# A nanobody against a bacterial HNH endonuclease

The target is a bacterial HNH endonuclease: MGDGYNLQQLKAHILPLSNAGSWDVAVKEWSLVGIHEADEPEACPCGHFPIIEMCSIHNRVTGHSTEVGNICVKRFLGLRSDLIFTAIKRIRKDPDKSLNADAIAFFHERRVLNEWEYNFCQNTMRLRSLTSAQLGKRRDINRKVLAAIEKRGFQGPQ

The starting nanobody, numbered sequentially rather than by an antibody scheme, is: QVQLQESGGGLVQPGGSLRLSCAASGGISGFLQLSWVRQAPGEGREWVSSILIRYGQPFYADSVKGRFTIARDNVKNTLYLLMDSLKSDDTAVYYCAKKDPRGFSGDWGHWGQGTQVTVSS

All structures here are predicted, and every outcome comes from comparing modelled interfaces, not from measurement.

## The CDR2 and CDR3 loops

Round 1 mutates the nanobody's Gly56 to Tyr and Gln57 to Asp in CDR2, and Gly106 to Tyr and Trp108 to Gln in CDR3. The variant is far less likely to bind, by the model, and is dropped. In the starting design, binder residues 56 and 57 only graze the target, whereas the Gly106 backbone hydrogen-bonds to target His64 and Trp108 rests against target Gly63 and His64. The mutant cannot be placed reliably, and the loss cannot be assigned to one mutation.

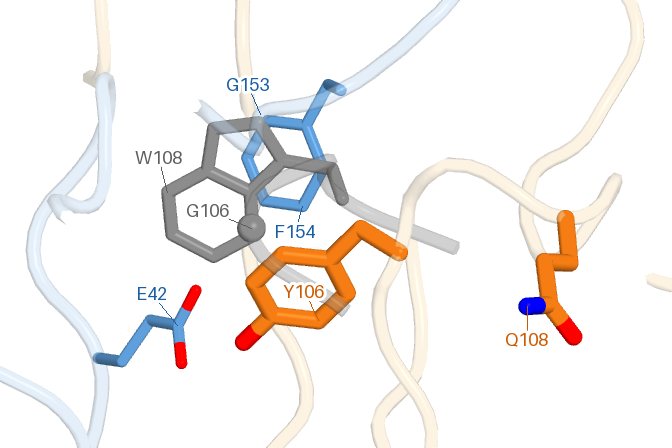
Gly106 to Tyr and Trp108 to Gln near target Glu42, Gly153 and Phe154, with the old binder laid onto the new pose, old side chains in gray, new ones in orange and target residues in blue. Throughout, dashed lines are the polar contacts of just the one model drawn; the description keeps to bonds found in a majority of the models.

Round 2 combines Arg54 to Tyr, Gln57 to Leu, Gly106 to Tyr and Trp108 to His. The set is predicted to be strongly deleterious, so the starting design remains the parent sequence. Besides altering the same CDR3 positions, it removes the CDR2 arginine that lies against target His36 and hydrogen-bonds to it. No dependable binding mode emerges from which to read new contacts.

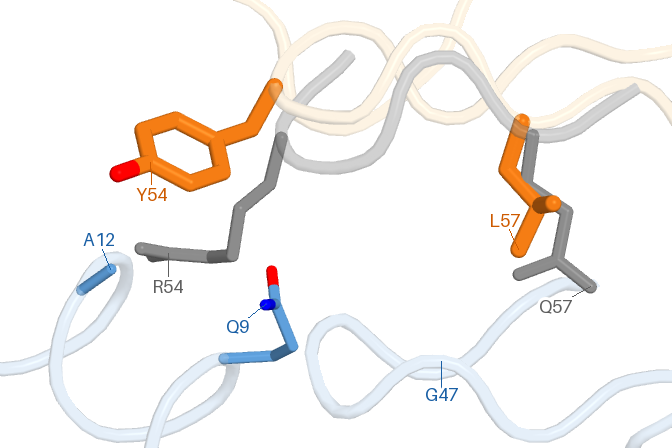
Arg54 to Tyr and Gln57 to Leu, with the parent superposed, near target Gln9, Ala12 and Gly47.

Round 3 changes only Arg54 to Asn. This is expected to reduce affinity sharply and is not kept. The model finds no convincing orientation for the mutant. Asparagine can form hydrogen bonds, but it is short and uncharged, which suggests that the site at target His36 needs arginine's reach, its charge or both.

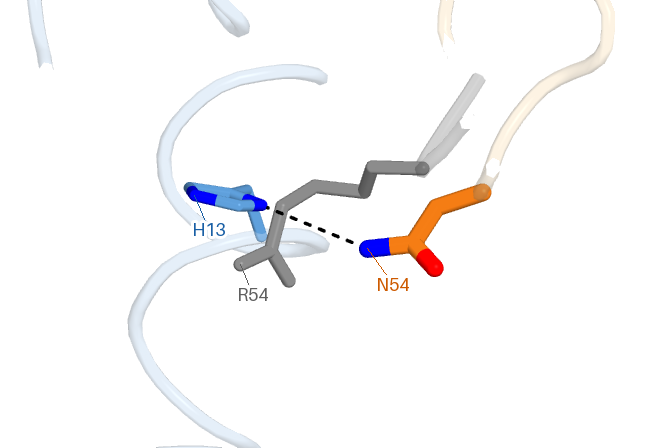
Arg54 to Asn, with the parent superposed, near target His13.

Round 4 changes only Trp108 to Leu. The modelled interface deteriorates severely, and the parent sequence stands. With leucine, the nanobody's placement becomes uncertain. Target Gly63 has no side chain, so a flat indole ring can lie close to the backbone there while also meeting target His64. A smaller, branched side chain probably cannot cover that surface, hydrophobic though it is.

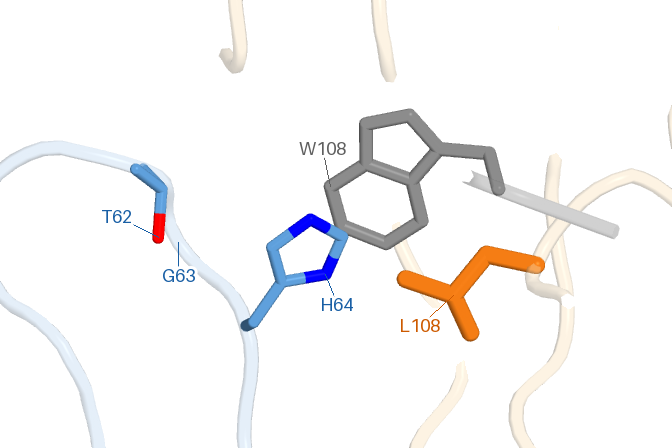
Trp108 to Leu beside target Thr62, Gly63 and His64.

Round 5 mutates Pro101 to Arg in CDR3. The change is predicted to be beneficial and enters the parent sequence. Proline makes no lasting contact, whereas arginine forms a hydrogen bond to target His36 and a salt bridge to target Glu42. The gain plausibly comes from a long, positive side chain reaching an acidic partner, although removing proline may also free the loop's backbone.

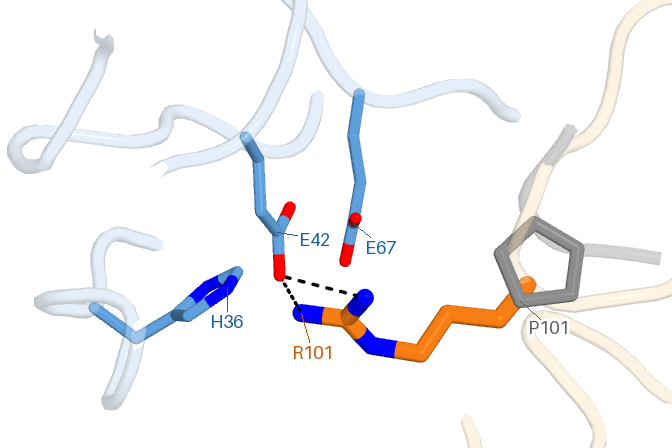
Pro101 to Arg with target His36, Glu42 and Glu67.

Round 6 takes Trp108 to Ala. By the model, binding becomes much less likely, so tryptophan stays. A methyl group offers little to replace the ring that covers target Gly63 and His64, and no trustworthy complex is predicted. Together with the leucine result, this points to a need for a broad aromatic face. Losing it could be enough to explain rounds 1 and 2.

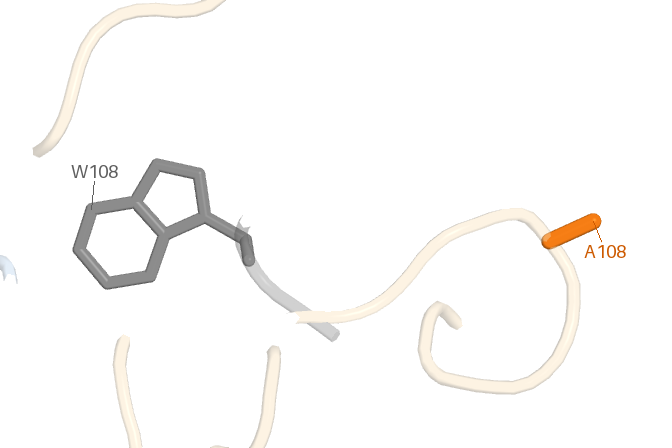
Trp108 to Ala, with the parent superposed and no target residue drawn.

## CDR1 and the target strand around His64

Round 7 makes three CDR1 mutations: Ser29 to Arg, Leu32 to Tyr and Gln33 to Val. Together they are expected to reduce affinity greatly, and none is retained. In the parent, Ser29 has no stable partner, Leu32 lies along target Ser65, Thr66 and Glu67, and Gln33 hydrogen-bonds to the backbone of target Gly63 and Ser65 and to that serine's side chain. The mutant has no well-defined position on the target. Valine's side chain cannot make those bonds, and tyrosine may be too bulky for the leucine site, but these effects are not separated.

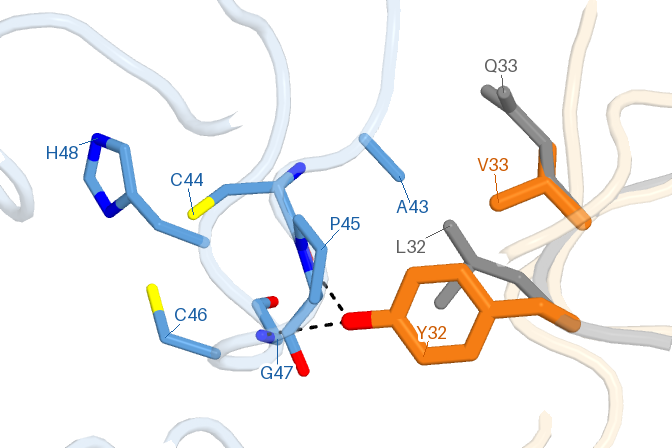
Leu32 to Tyr and Gln33 to Val, with the parent superposed, near the target stretch from Ala43 to His48.

Round 8 mutates Lys99 to His in CDR3. The prediction is neutral, and lysine is retained. Histidine preserves the hydrogen bond to target His64 and also leans against that residue. Elsewhere, binder Arg54 gains contact with target Gly153, while binder Gln33 loses its bond to the target Ser65 backbone and binder Phe104 leaves target Pro45. The gains and losses appear to balance.

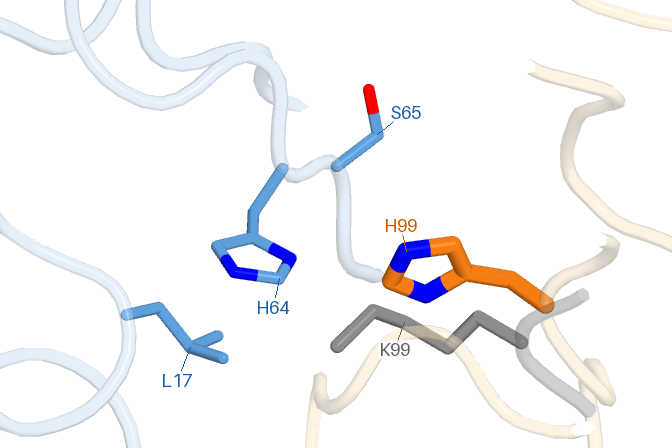
Lys99 to His among target Leu17, His64 and Ser65.

## Around target Val33, His13 and Leu17

Round 9 spans all three loops with Ser29 to Phe, Gln57 to Leu, Lys99 to Arg and Phe104 to Arg. The modelled interface improves, and all four join the parent sequence. Binder position 29 still has no regular contact, and Arg99 keeps lysine's hydrogen bond to target His64. Leu57 settles against target Val33, where glutamine only brushes target Arg110. Arg104 gives up phenylalanine's packing against target His13 and Pro45 for glancing contact with target His13 and Pro16. The hydrophobic pairing of leucine and valine is a possible source of the gain, but this round does not isolate it.

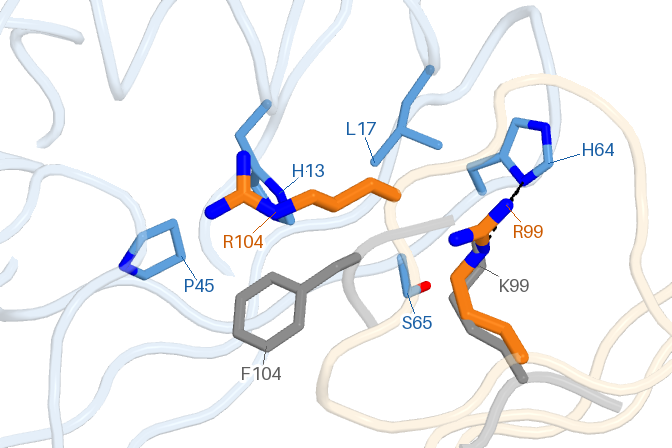
Phe104 to Arg and Lys99 to Arg with target His13, Leu17, Pro45, His64 and Ser65.

Round 10 mutates Leu52 to Asn in CDR2. It is predicted to be highly deleterious and is discarded. Leucine only skims target Val33, Ser56 and Ser65, yet with asparagine the model cannot settle on a binding mode. Such light contacts do not explain so large an effect. Leucine may instead support the shape of CDR2, or occupy a sheltered space where a polar amide would lack partners.

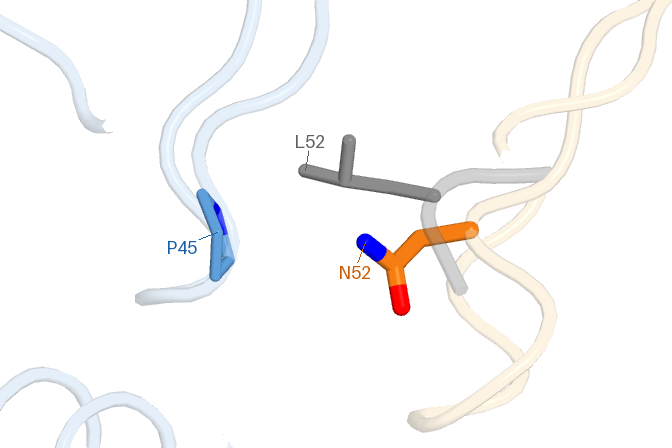
Leu52 to Asn, with the parent superposed, near target Pro45.

Round 11 takes Gly106 to His in CDR3. Expected affinity hardly changes, and glycine stays. Glycine's backbone hydrogen bond to target His64 gives way to faint contact with target Leu17 and His64, and binder Arg99 also loses its bond to that target histidine. Neither bond therefore seems essential, and there is apparently room for a side chain here.

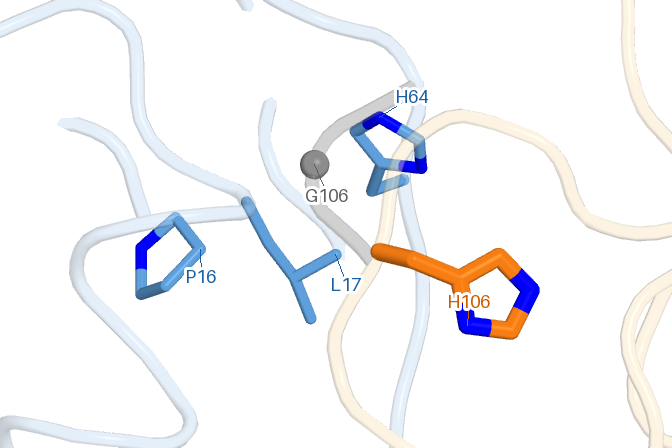
Gly106 to His beside target Pro16, Leu17 and His64.

Round 12 mutates Arg99 to Gln. The model finds the variant about as likely to bind as the parent sequence, which is kept. The hydrogen bond from this position moves from target His64 to the backbone of target Ser65. Binder Gln33 loses its own bond to that backbone and its packing against both residues, while binder Arg54 picks up contact with target Lys151. A positive charge at position 99 appears dispensable.

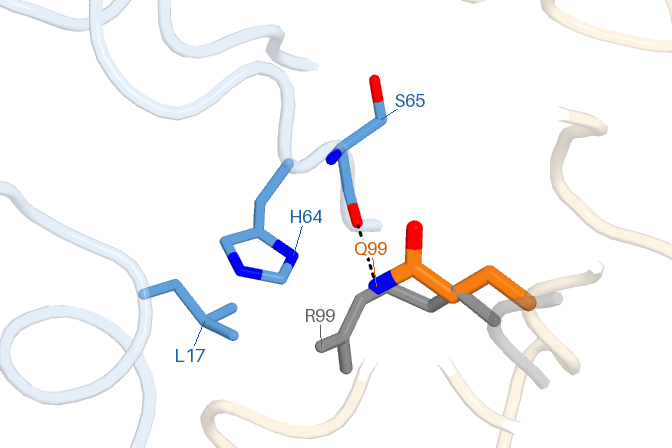
Arg99 to Gln with target Leu17, His64 and Ser65.

Round 13 combines Leu57 to Ile, Gly103 to Asn and Arg104 to Phe. The modelled interface deteriorates, and the set is rejected. Ile57 only brushes target Val33 and Arg110, Asn103 loses glycine's light touch on target His13, and Phe104 packs against that histidine. Binder Leu52 takes over from binder Leu32 against target Ser65, and binder Tyr55 loses its hydrogen bond to the backbone of target Ile35. A looser CDR2, or a CDR3 deprived of a flexible glycine, could account for the decline.

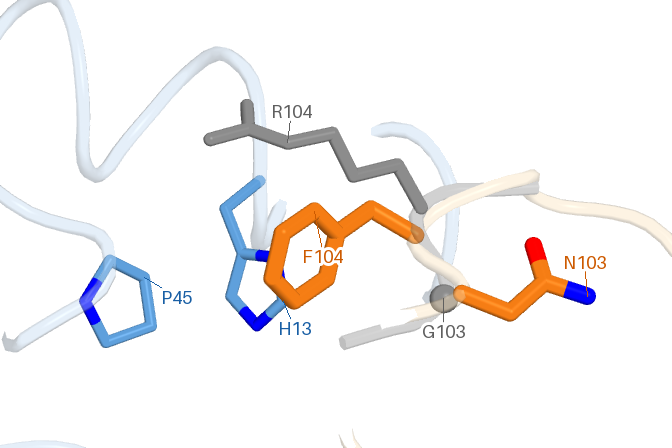
Arg104 to Phe and Gly103 to Asn near target His13 and Pro45.

Round 14 combines Phe29 to Ser, Leu57 to Val and Arg104 to Thr. The net effect is predicted to be neutral, leaving the parent sequence unchanged. Neither residue at binder position 29 engages the target, and Thr104 grazes target His13 and Pro16 much as arginine does. Val57 loses the packing against target Val33 and just reaches target Arg110, while binder Ser50 gains a hydrogen bond to the backbone of target Gly63. Either that bond compensates, or the leucine contact matters less than round 9 suggests.

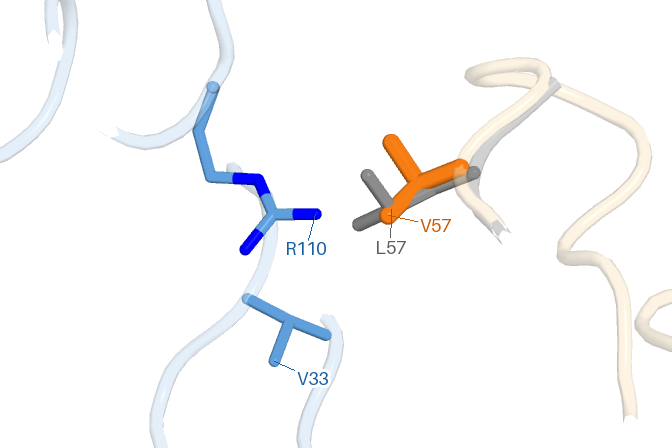
Leu57 to Val with target Val33 and Arg110.

Round 15 returns Arg99 to Lys. No appreciable change in affinity is expected, and arginine remains. Lysine holds the hydrogen bond to target His64 and packs against it, while binder Gln33 loses its packing there. The two basic residues look interchangeable, so this position is unlikely to explain the gain in round 9.

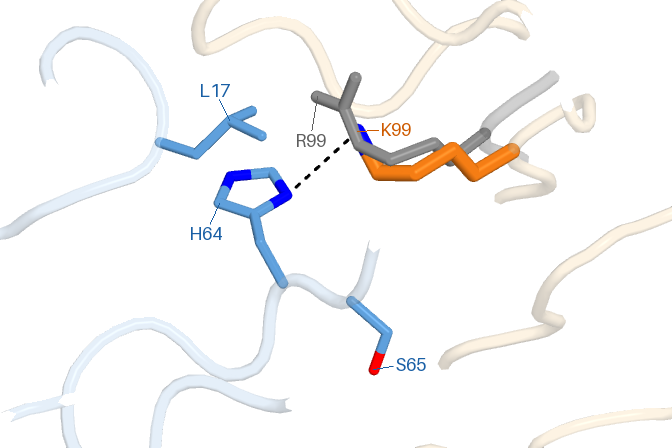
Arg99 to Lys beside target Leu17, His64 and Ser65.

## The target's C-terminal loop and the His64 region

Round 16 mutates Ile53 to Leu and Gly56 to Asn in CDR2, and Gly109 to Asp in CDR3. The combination is expected to enhance affinity and becomes the parent sequence. None of the replaced residues has a persistent contact. Now Leu53 lightly touches target Phe154 and Asn56 lies against target Gln158, while Asp109 still has no target partner. Binder Arg99 shifts to pack against target Leu17 and His64 and to bond with the target Ser65 backbone, and both it and binder Gly106 lose their hydrogen bonds to target His64. Added contact with the target's C-terminal loop may be responsible, but no mutation can be credited alone.

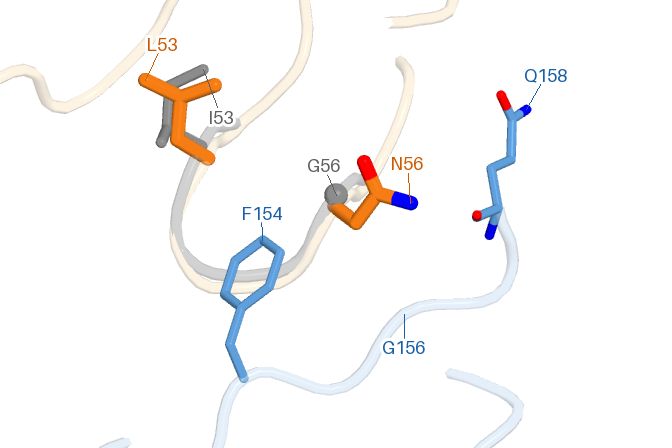
Gly56 to Asn and Ile53 to Leu with target Phe154, Gly156 and Gln158.

Round 17 takes Arg99 to Ser. The modelled interface is about as favorable as before, and the mutation is not adopted. Serine keeps none of arginine's contacts with target Leu17, His64 and Ser65. Binder Leu32 also slips from target Thr66, and binder Gln33 loses its packing against target His64 and its bond to the target Ser65 backbone. These losses do not explain the unchanged outcome, a reminder that a contact visible in a model need not contribute much.

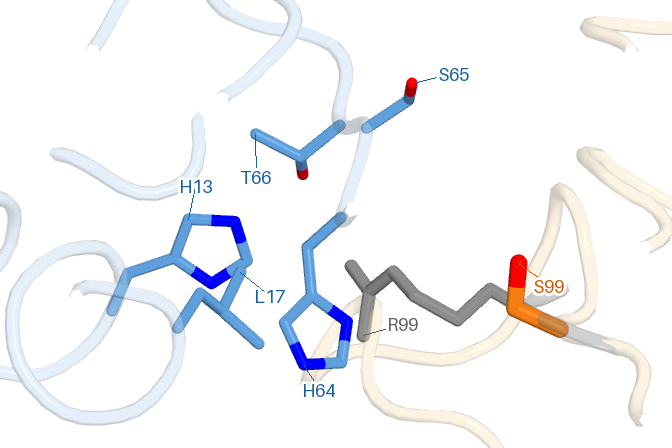
Arg99 to Ser among target His13, Leu17, His64, Ser65 and Thr66.

## The interface as a whole

The best design is the one from round 16, which by the model is far more likely to bind than the starting nanobody. It carries Ser29 to Phe, Ile53 to Leu, Gly56 to Asn, Gln57 to Leu, Lys99 to Arg, Pro101 to Arg, Phe104 to Arg and Gly109 to Asp, and its interface is predicted with confidence.

Its sequence is: QVQLQESGGGLVQPGGSLRLSCAASGGIFGFLQLSWVRQAPGEGREWVSSILLRYNLPFYADSVKGRFTIARDNVKNTLYLLMDSLKSDDTAVYYCAKRDRRGRSGDWDHWGQGTQVTVSS

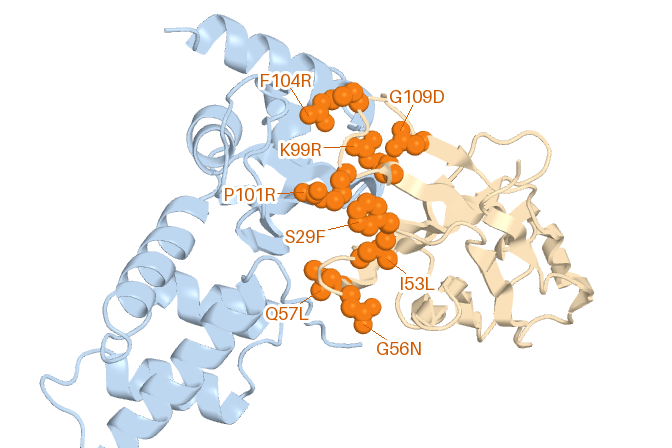
The whole final complex, with the target in pale blue, the nanobody in pale orange and side chains that differ from the start as orange spheres.

The predictions favor a binder that covers the target strand from Gly63 to Glu67 while holding the region around target His36. Single mutations give the clearest preferences: a broad aromatic Trp108 over target Gly63 and His64, a long, basic Arg54 at target His36, and a hydrophobic Leu52. They also favor Arg101, which in the final model forms salt bridges with target Glu42 and Glu67.

An aliphatic Leu32 and a hydrogen-bonding Gln33 on the binder also appear worth keeping, although they are only tested in combination. Binder Trp47 and Phe59 pack against target His58, and binder Tyr55 hydrogen-bonds to target Ile35, His36 and Ser56. These aromatic residues are never mutated, so their value is inferred from contacts alone. Binder Leu53 and Asn56, toward the target's C-terminal loop, are favored as a group with Asp109.

Binder position 99 accepts lysine, arginine, histidine, glutamine or serine, and positions 29, 57, 104 and 106 allow some variation. What the predictions disfavor most is shrinking Trp108, putting a short polar residue in place of Arg54 or Leu52, and replacing the CDR1 residues that lie along the target strand.